# Fitting a minibinder to a LuxR family regulator

A tryptophan stands on a helix near the start of the target chain, offering a broad aromatic face to a partner. The target is a LuxR family two-component transcriptional regulator from Pseudomonadota, and the partner is a 77-residue helical minibinder. All structures here are computed, so every effect on binding is a prediction rather than a measurement.

Target sequence: MDGRVPDGWRLNGWIAGVWTHAKTGGMATAGRMAKADRMAKADDTAKAGETAQVVPRPVLIADDHPLFRDALKLALERIGIDRPVREADRLQGAREIMEGDDVSLLLLDLHMEDSDGFSGLIGFRHDFPSVPVIVVSASDDPAVIRRAIHFGAAGFIPKSSTIAEIGTALSHVLDGDIWVPEGVSLDDGGSSDSDMTGRLNSLTPAQMRVLQAVAKGRLNKQIAYDMGISEATVKAHMTAVFRKLGVVNRTQAVLIARELQVDQQTVDDHG

Starting binder: SVEDEFREFIRLYKEVQAVPETEETRKAHRLIKEEFEEFMKEASKLSEEEYANNEKLRHDYKVLYNSMKLFLDVMNQ

Modelled complex:
């Protein structure tokens, strides 16, 4: 094999030039390609579930592109997500899994065979409000990102993201924070009509407990111990509290909590 | 440019080919090879202008490119 393209490929001028230039990397190895093909003989059943099924609640990947879905699954495993990974290739399949299992996180593609735009996201947020949804999309357009967050996504990961960026996004979202790619502003006033009581109502139960403990002067280590979570998780909750309350540091959050008496009497009225 | 995109695309594929296949990665290797070859076959049927205006193939390029990139990133960890 002369390292040329496979038989049956028509090489018009622009592709032929690109292909020839790329082959300067020593592609006289058609035999090496054939060898890789023969290694595909082993089936993938050898990795079937020999591990006990008492693990934490699964992460669900809903994406109709099998190659990207597989790459993302490998990425999650390498990041060290110690949870089963479930997969769906359609919105309806994802919904069935969400109804049948206690899913901890949904990674949702916006464009699947039975889903277009944000309707799937809106539906999942309405029907499963305790499950964070990260949108995973080929788009990195800030307007698309802001709309996803507006419709209740906890995060947005462009498919061009690195494994490090994916890991950062997962860490933030699992800690109760909202995560978007660097450089995306969320200041379009999506909840600008909320007063401080409304902002307090937007805190998750864990975030409220952290705010209350901080208002009482508890150290991050003490909060982590009392809640059975890591100090890193406590810091993540504090960051989410700061964002939701519109403050920039612990001191401001404490002042708000004491002014509204959160440390003794949390928001009594949900609205 | 389209030409620069394809040069990078082919470079990534060569890097994927160089990754040793393991039981864990065999499925990804097979899928990448199959989709890369199918994509190149379909793209080679078009003139550069026809390719540039073909939204489906342009989308397929992005998905395959991003998939290869993520796979390589995982293998470098």

That tryptophan, Trp14, meets the binder's first helix. The binder's second and fourth helices lie against the target's Leu67 and its neighbours.

Each variant is built from, and compared with, the best design so far. Mutations are always in the binder, and the residues they touch are the target's.

## 1. Positions 14, 27 and 47

Q: Is predicted binding lost with lysine 14 to aspartate, lysine 27 to glutamate and serine 47 to threonine? Lys14 grazes Ala22, Lys27 rests against Asp70, and Ser47, in a loop, brushes Asn12.

A: Yes, it declines, so the starting design stays. The pose shifts and Asp14 forms a salt bridge with Lys23, but Glu27 has no steady partner. Placing an acid near the target's Asp70 may be the cost.

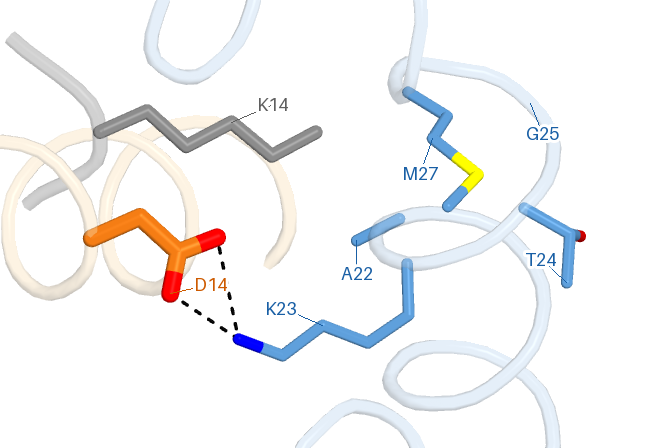
Lysine 14 to aspartate near target Ala22 and Lys23, with the old side chain gray, the new one orange and target residues blue. The close-ups each come from a single predicted structure, whose polar contacts are dashed; the discussion ignores those that don't recur across predictions.

## 2. Positions 24, 30 and 46

Q: Does predicted binding rise with glutamate 24, arginine 30 and leucine 46 each changed to methionine? Glu24 sits near the like-charged Glu77, Arg30 has no steady contact, and Leu46 grazes Asn12.

A: It doesn't; it is flat, and the starting design stays. Met24 only skims Leu74, Met30 remains free, and Met46 hydrogen-bonds to Trp14 through its backbone. The new side chains probably bury little surface.

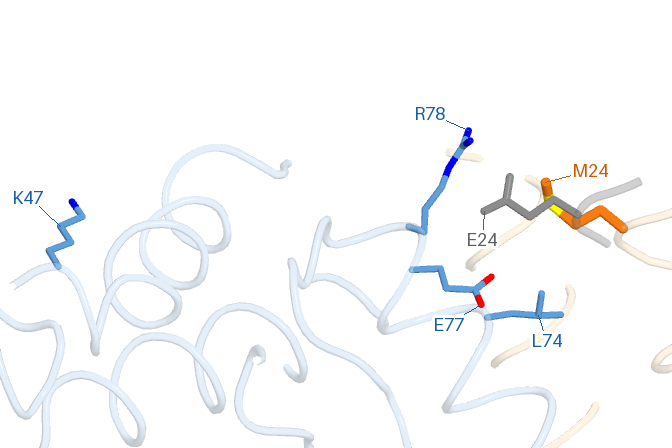
Glutamate 24 to methionine near target Leu74, Glu77 and Arg78.

## 3. Positions 47 and 66

Q: Serine 47 to threonine with asparagine 66 to phenylalanine: keep or toss? Ser47 brushes Asn12, while Asn66, on the fourth helix, lies against Lys159 and Ser160.

A: Keep both; predicted binding improves. In a shifted pose, Phe66 holds those loop contacts and also reaches Ala138. Thr47 remains peripheral, so filling space beside the loops is the likelier explanation, though neither mutation is tested alone.

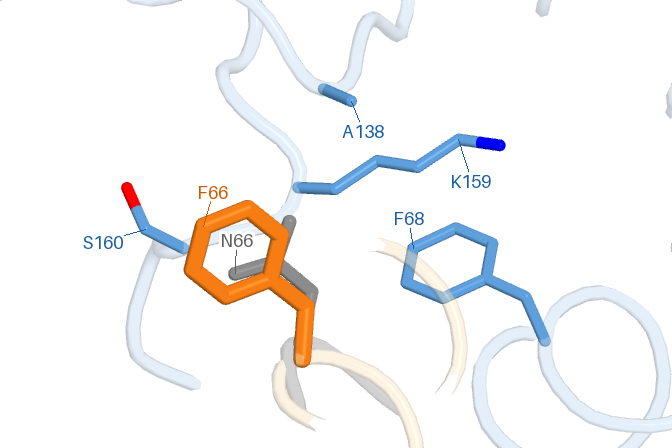
Asparagine 66 to phenylalanine among target Ala138, Lys159 and Ser160.

## 4. Positions 14, 37 and 74

Q: Do lysine 14 to glutamate, glutamate 37 to lysine and valine 74 to isoleucine hurt or help? Lys14 grazes Ala22, Glu37 skims Pro6 and Trp9, and Val74 nestles against Leu74, Ala75 and Arg78.

A: They help predicted binding, and all carry forward. The pose shifts, Glu14 pairs with Lys23, Lys37 lies against Trp9, and Ile74 keeps the same neighbours. Lysine's long, positive side chain may suit an aromatic ring, but the credit cannot be divided.

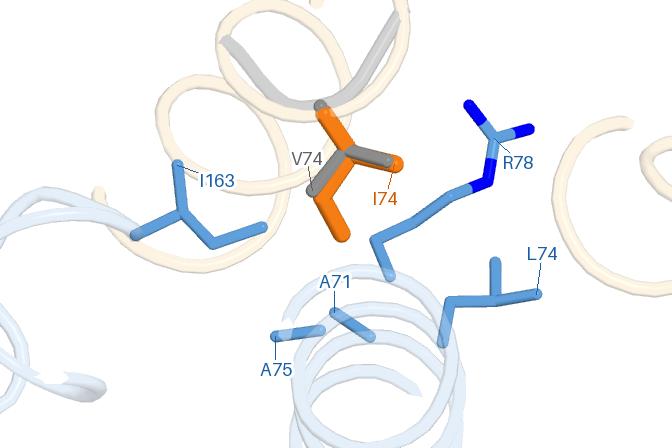
Valine 74 to isoleucine beside target Leu74, Ala75 and Arg78, with the old binder laid onto the new pose.

## 5. Positions 24 and 41

Q: Is binding lost with glutamate 24 to alanine and lysine 41 to isoleucine? Glu24, still near Glu77, now bridges to Arg78, while Lys41 brushes Arg10 and Leu11.

A: No, it is predicted to hold, and neither is adopted. Both new residues make only glancing contacts. Losing the salt bridge may be offset by relieving repulsion from the target's Glu77.

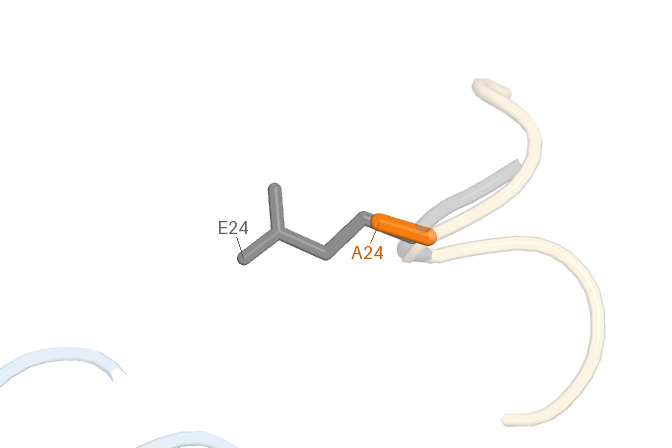
Glutamate 24 to alanine, with the old binder laid onto the new pose and no target residue close enough to draw.

## 6. Positions 43 and 64

Q: Do alanine 43 to isoleucine and leucine 64 to glutamate raise binding? Ala43 skims Trp14 and Ile15, and Leu64 grazes Leu67.

A: They don't; the prediction is level, and neither is kept. Ile43 leans on Arg4 and Glu64 forms a salt bridge with it. The pose is different, so these contacts may replace others rather than add to them.

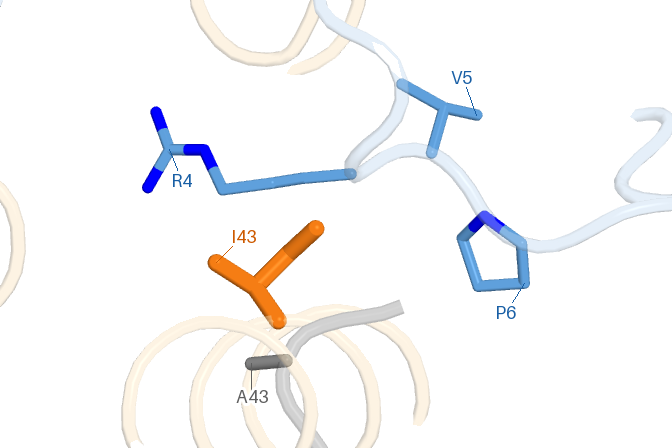
Alanine 43 to isoleucine near target Arg4, Val5 and Pro6, with the old binder laid onto the new pose.

## 7. Positions 24 and 37

Q: Glutamate 24 to tryptophan with lysine 37 to leucine: keep or toss? Glu24 pairs with Arg78, and Lys37 rests on Trp9.

A: Toss; predicted binding worsens sharply. The model cannot place the binder reliably, so no contacts explain the drop. Excess bulk at 24 or the lost lysine could be responsible.

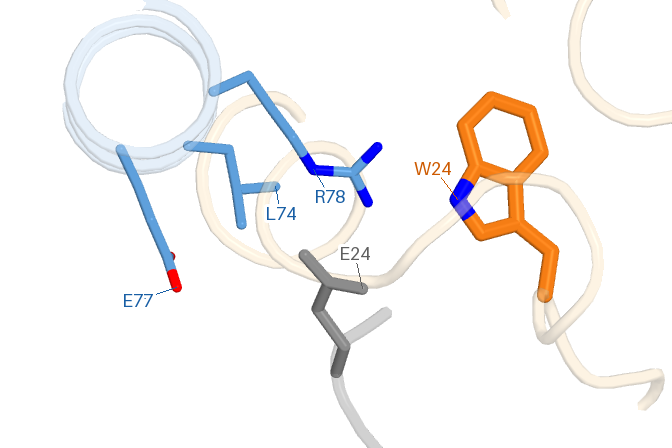
Glutamate 24 to tryptophan near target Leu74, Glu77 and Arg78, with the variant laid onto the earlier design's pose.

## 8. Positions 55, 56 and 63

Q: Do glutamate 55 to lysine, lysine 56 to arginine and valine 63 to phenylalanine hurt or help? Glu55 is near the like-charged Asp263, Lys56 has no steady partner, and Val63 sits against His65.

A: They hurt predicted binding badly and are discarded. No trustworthy pose emerges. One guess is that phenylalanine overcrowds the space beside the target's His65.

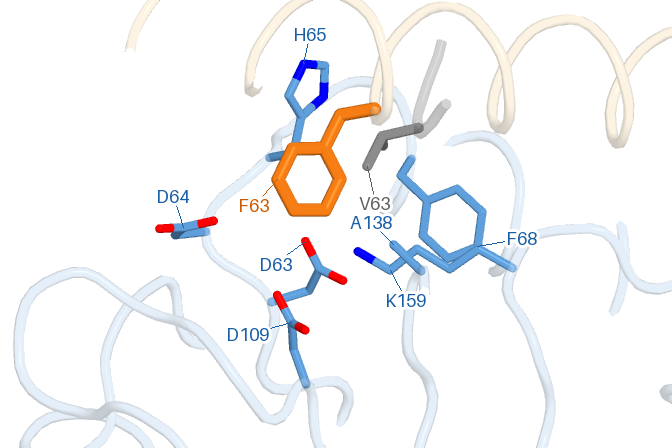
Valine 63 to phenylalanine near target His65, Phe68 and Ala138.

## 9. Positions 24, 48 and 69

Q: Is binding lost with glutamate 24 to aspartate, glutamate 48 to aspartate and lysine 69 to arginine? Glu24 bridges to Arg78, Glu48 lies on Trp14, and Lys69 has no steady contact.

A: Yes, the predicted decline is large, and all are dropped. Asp24 merely grazes Leu74, while Asp48 and Arg69 touch nothing steadily. As the pose shifts, binder Val2 and Phe6 leave Trp14, and binder Ile10 moves there from Val18. Since alanine is tolerated at 24, disturbed packing around Trp14 seems the likelier cause.

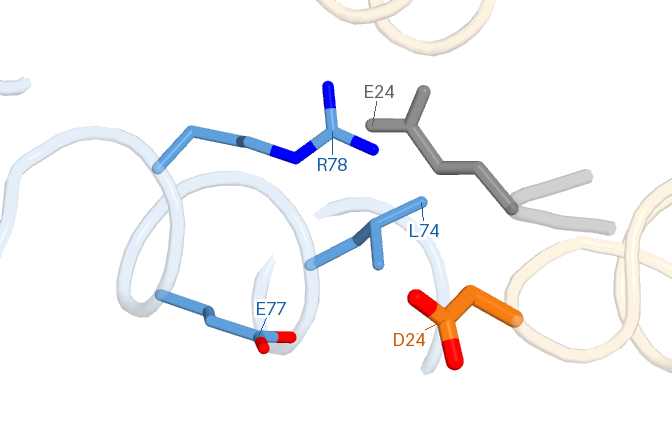
Glutamate 24 to aspartate near target Leu74, Glu77 and Arg78.

## 10. Positions 36 and 66

Q: Do phenylalanine 36 to valine and phenylalanine 66 to isoleucine raise binding? Phe36 touches Trp9 and Trp19, and Phe66 meets Ala138, Lys159 and Ser160.

A: They don't; they lower predicted binding greatly and are rejected. In a shifted pose, Val36 loses Trp19 and Ile66 trades Ala138 for Phe68. Both replacements are smaller and branch near the backbone, so either may lack the necessary reach.

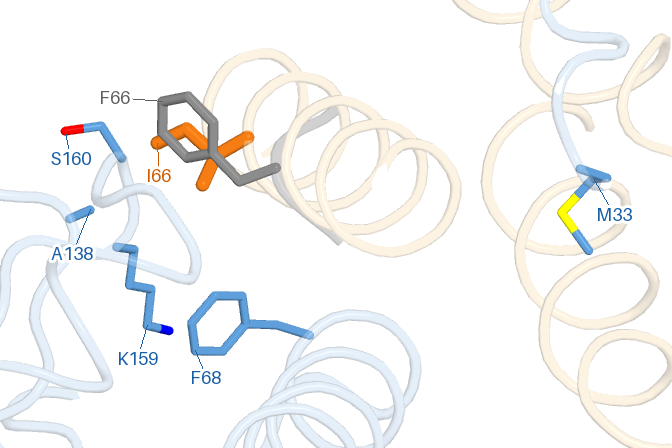
Phenylalanine 66 to isoleucine near target Phe68, Ala138, Lys159 and Ser160.

## 11. Positions 8 and 74

Q: Glutamate 8 to glutamine with isoleucine 74 to valine: keep or toss? Glu8 has no steady contact, and Ile74 meets Leu74, Ala75 and Arg78.

A: Either would do, as predicted binding is unaffected; the best design so far stays. Gln8 is free and Val74 keeps the same partners, suggesting that isoleucine's extra carbon matters little. The pose shifts and binder Glu14 loses its salt bridge, so that too looks dispensable.

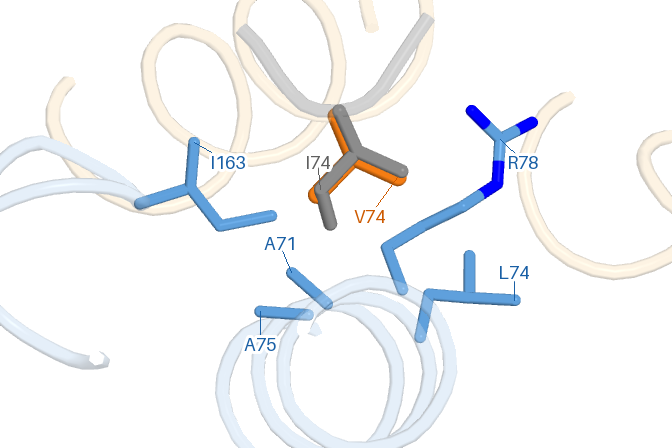
Isoleucine 74 to valine beside target Leu74, Ala75 and Arg78.

## 12. Positions 31 and 66

Q: Do leucine 31 to methionine and phenylalanine 66 to leucine hurt or help? Leu31 rests on Asp70, and Phe66 on Ala138, Lys159 and Ser160.

A: Neither, by prediction, and they are set aside. Met31 adds Pro66 and Leu67, while Leu66 retains all of phenylalanine's partners. An aromatic ring appears unnecessary here.

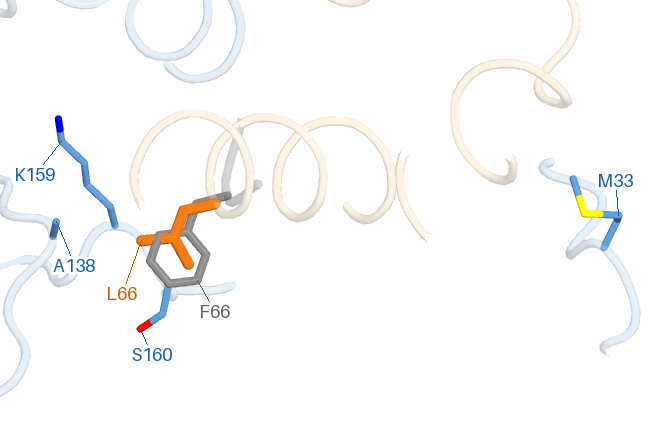
Phenylalanine 66 to leucine among target Ala138, Lys159 and Ser160.

## 13. Positions 28 and 64

Q: Is binding lost with alanine 28 to serine and leucine 64 to tyrosine? Both old residues only graze Leu67.

A: No, a gain is predicted, and both carry forward. Ser28 hydrogen-bonds to Asp70, and Tyr64 settles against His65 and Leu67. A small hydroxyl suits a carboxylate and a ring can cover nonpolar surface, so either may contribute.

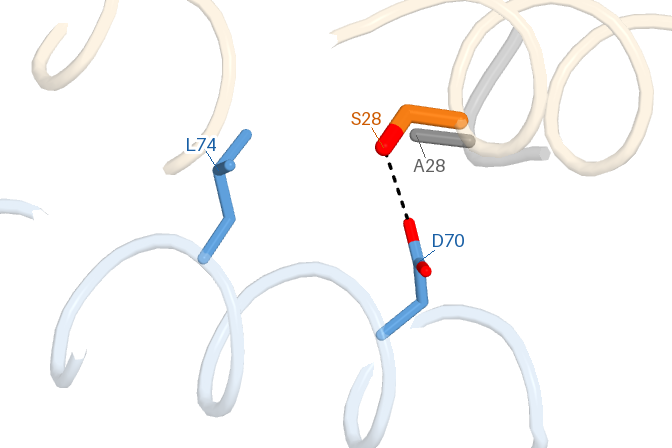
Alanine 28 to serine near target Asp70 and Leu74.

## 14. Positions 7 and 66

Q: Do arginine 7 to glutamine and phenylalanine 66 to glutamine raise binding? Arg7 brushes Val18, His21 and Ala22, while Phe66 meets Ala138, Lys159 and Ser160.

A: They don't; the prediction is flat, and neither is kept. The pose shifts, Gln7 hydrogen-bonds to His21, and Gln66 bonds to the backbone of Ala138 while still touching Lys159. Reaching Ala138 may matter more than being nonpolar.

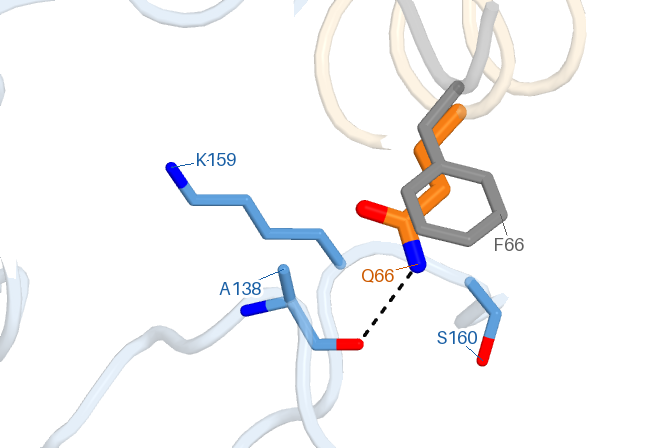
Phenylalanine 66 to glutamine among target Ala138, Lys159 and Ser160.

## 15. Positions 3 and 7

Q: Glutamate 3 to methionine with arginine 7 to glutamate: keep or toss? Glu3 lies against Val18, and Arg7 skims Val18, His21 and Ala22.

A: Either; predicted binding is much the same, so the best design so far stands. Met3 adds Trp14 and Glu7 hydrogen-bonds to His21. These contacts may be too exposed to add much.

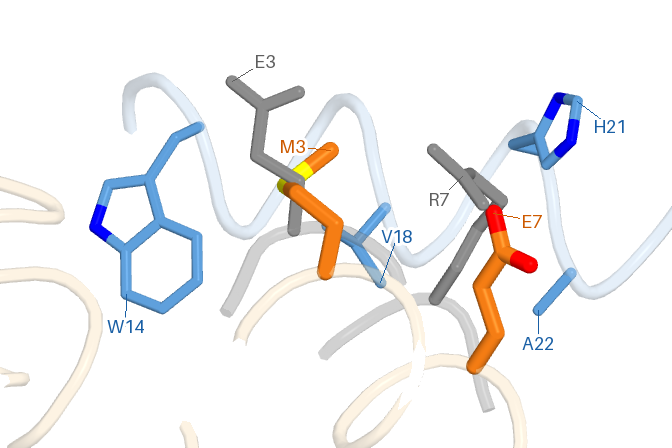
Arginine 7 to glutamate and glutamate 3 to methionine along target Trp14, Val18, His21 and Ala22.

## 16. Positions 3 and 27

Q: Do glutamate 3 to aspartate and lysine 27 to histidine hurt or help? Glu3 touches Val18, and Lys27 now sits near the like-charged Lys73.

A: Neither, in the model, and they are not adopted. Asp3 brushes Trp14 and Val18, and His27 grazes Asp70. Neither old side chain seems essential.

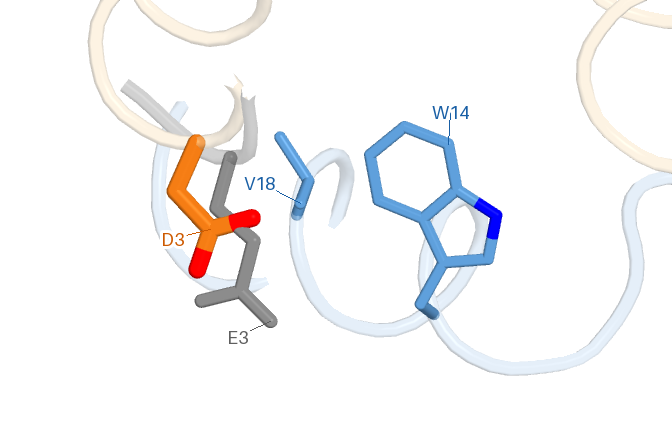
Glutamate 3 to aspartate near target Trp14 and Val18.

## What the predictions favor

The overall best is variant 13, which includes the mutations of variants 3 and 4. Its modelled interface is confident, and its predicted binding is far better than the starting design's.

Final binder: SVEDEFREFIRLYEEVQAVPETEETRKSHRLIKEEFKEFMKEASKLTEEEYANNEKLRHDYKVYYFSMKLFLDIMNQ

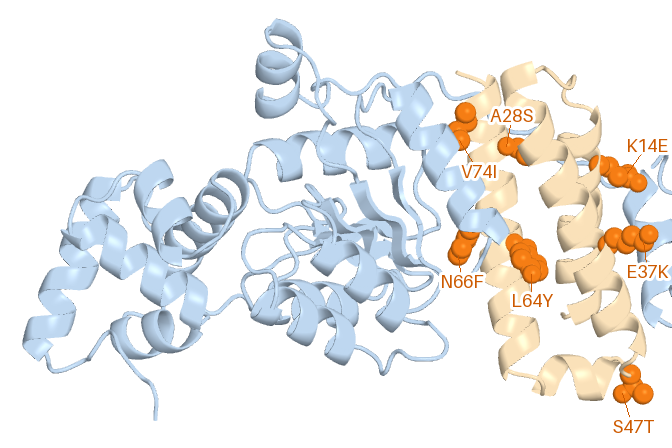
The final complex, with the target pale blue, the binder pale orange and side chains that differ from the start as orange spheres.

The predictions favor covering two target patches. Around the target's Trp9, Trp14 and Trp19, the binder supplies nonpolar Phe6, Ile10 and Phe36, plus the long side chains of Lys37 and Glu48. Along the target's His65 to Arg78, it supplies nonpolar Leu31, Val63, Leu70 and Ile74 (or valine), aromatic Tyr64, and hydrogen bonds from Ser28 and Ser67. Binder position 66 seems to need a side chain that reaches the target's Ala138, as phenylalanine, leucine and glutamine do.

Because mutations come in groups, the warnings are tentative. In the binder, the predictions argue against an acid at 27, large rings at 24 or 63, shorter side chains at 36 or 48, leucine at 37 and isoleucine at 66. An extra salt bridge or hydrogen bond at the rim is no assurance of a predicted gain.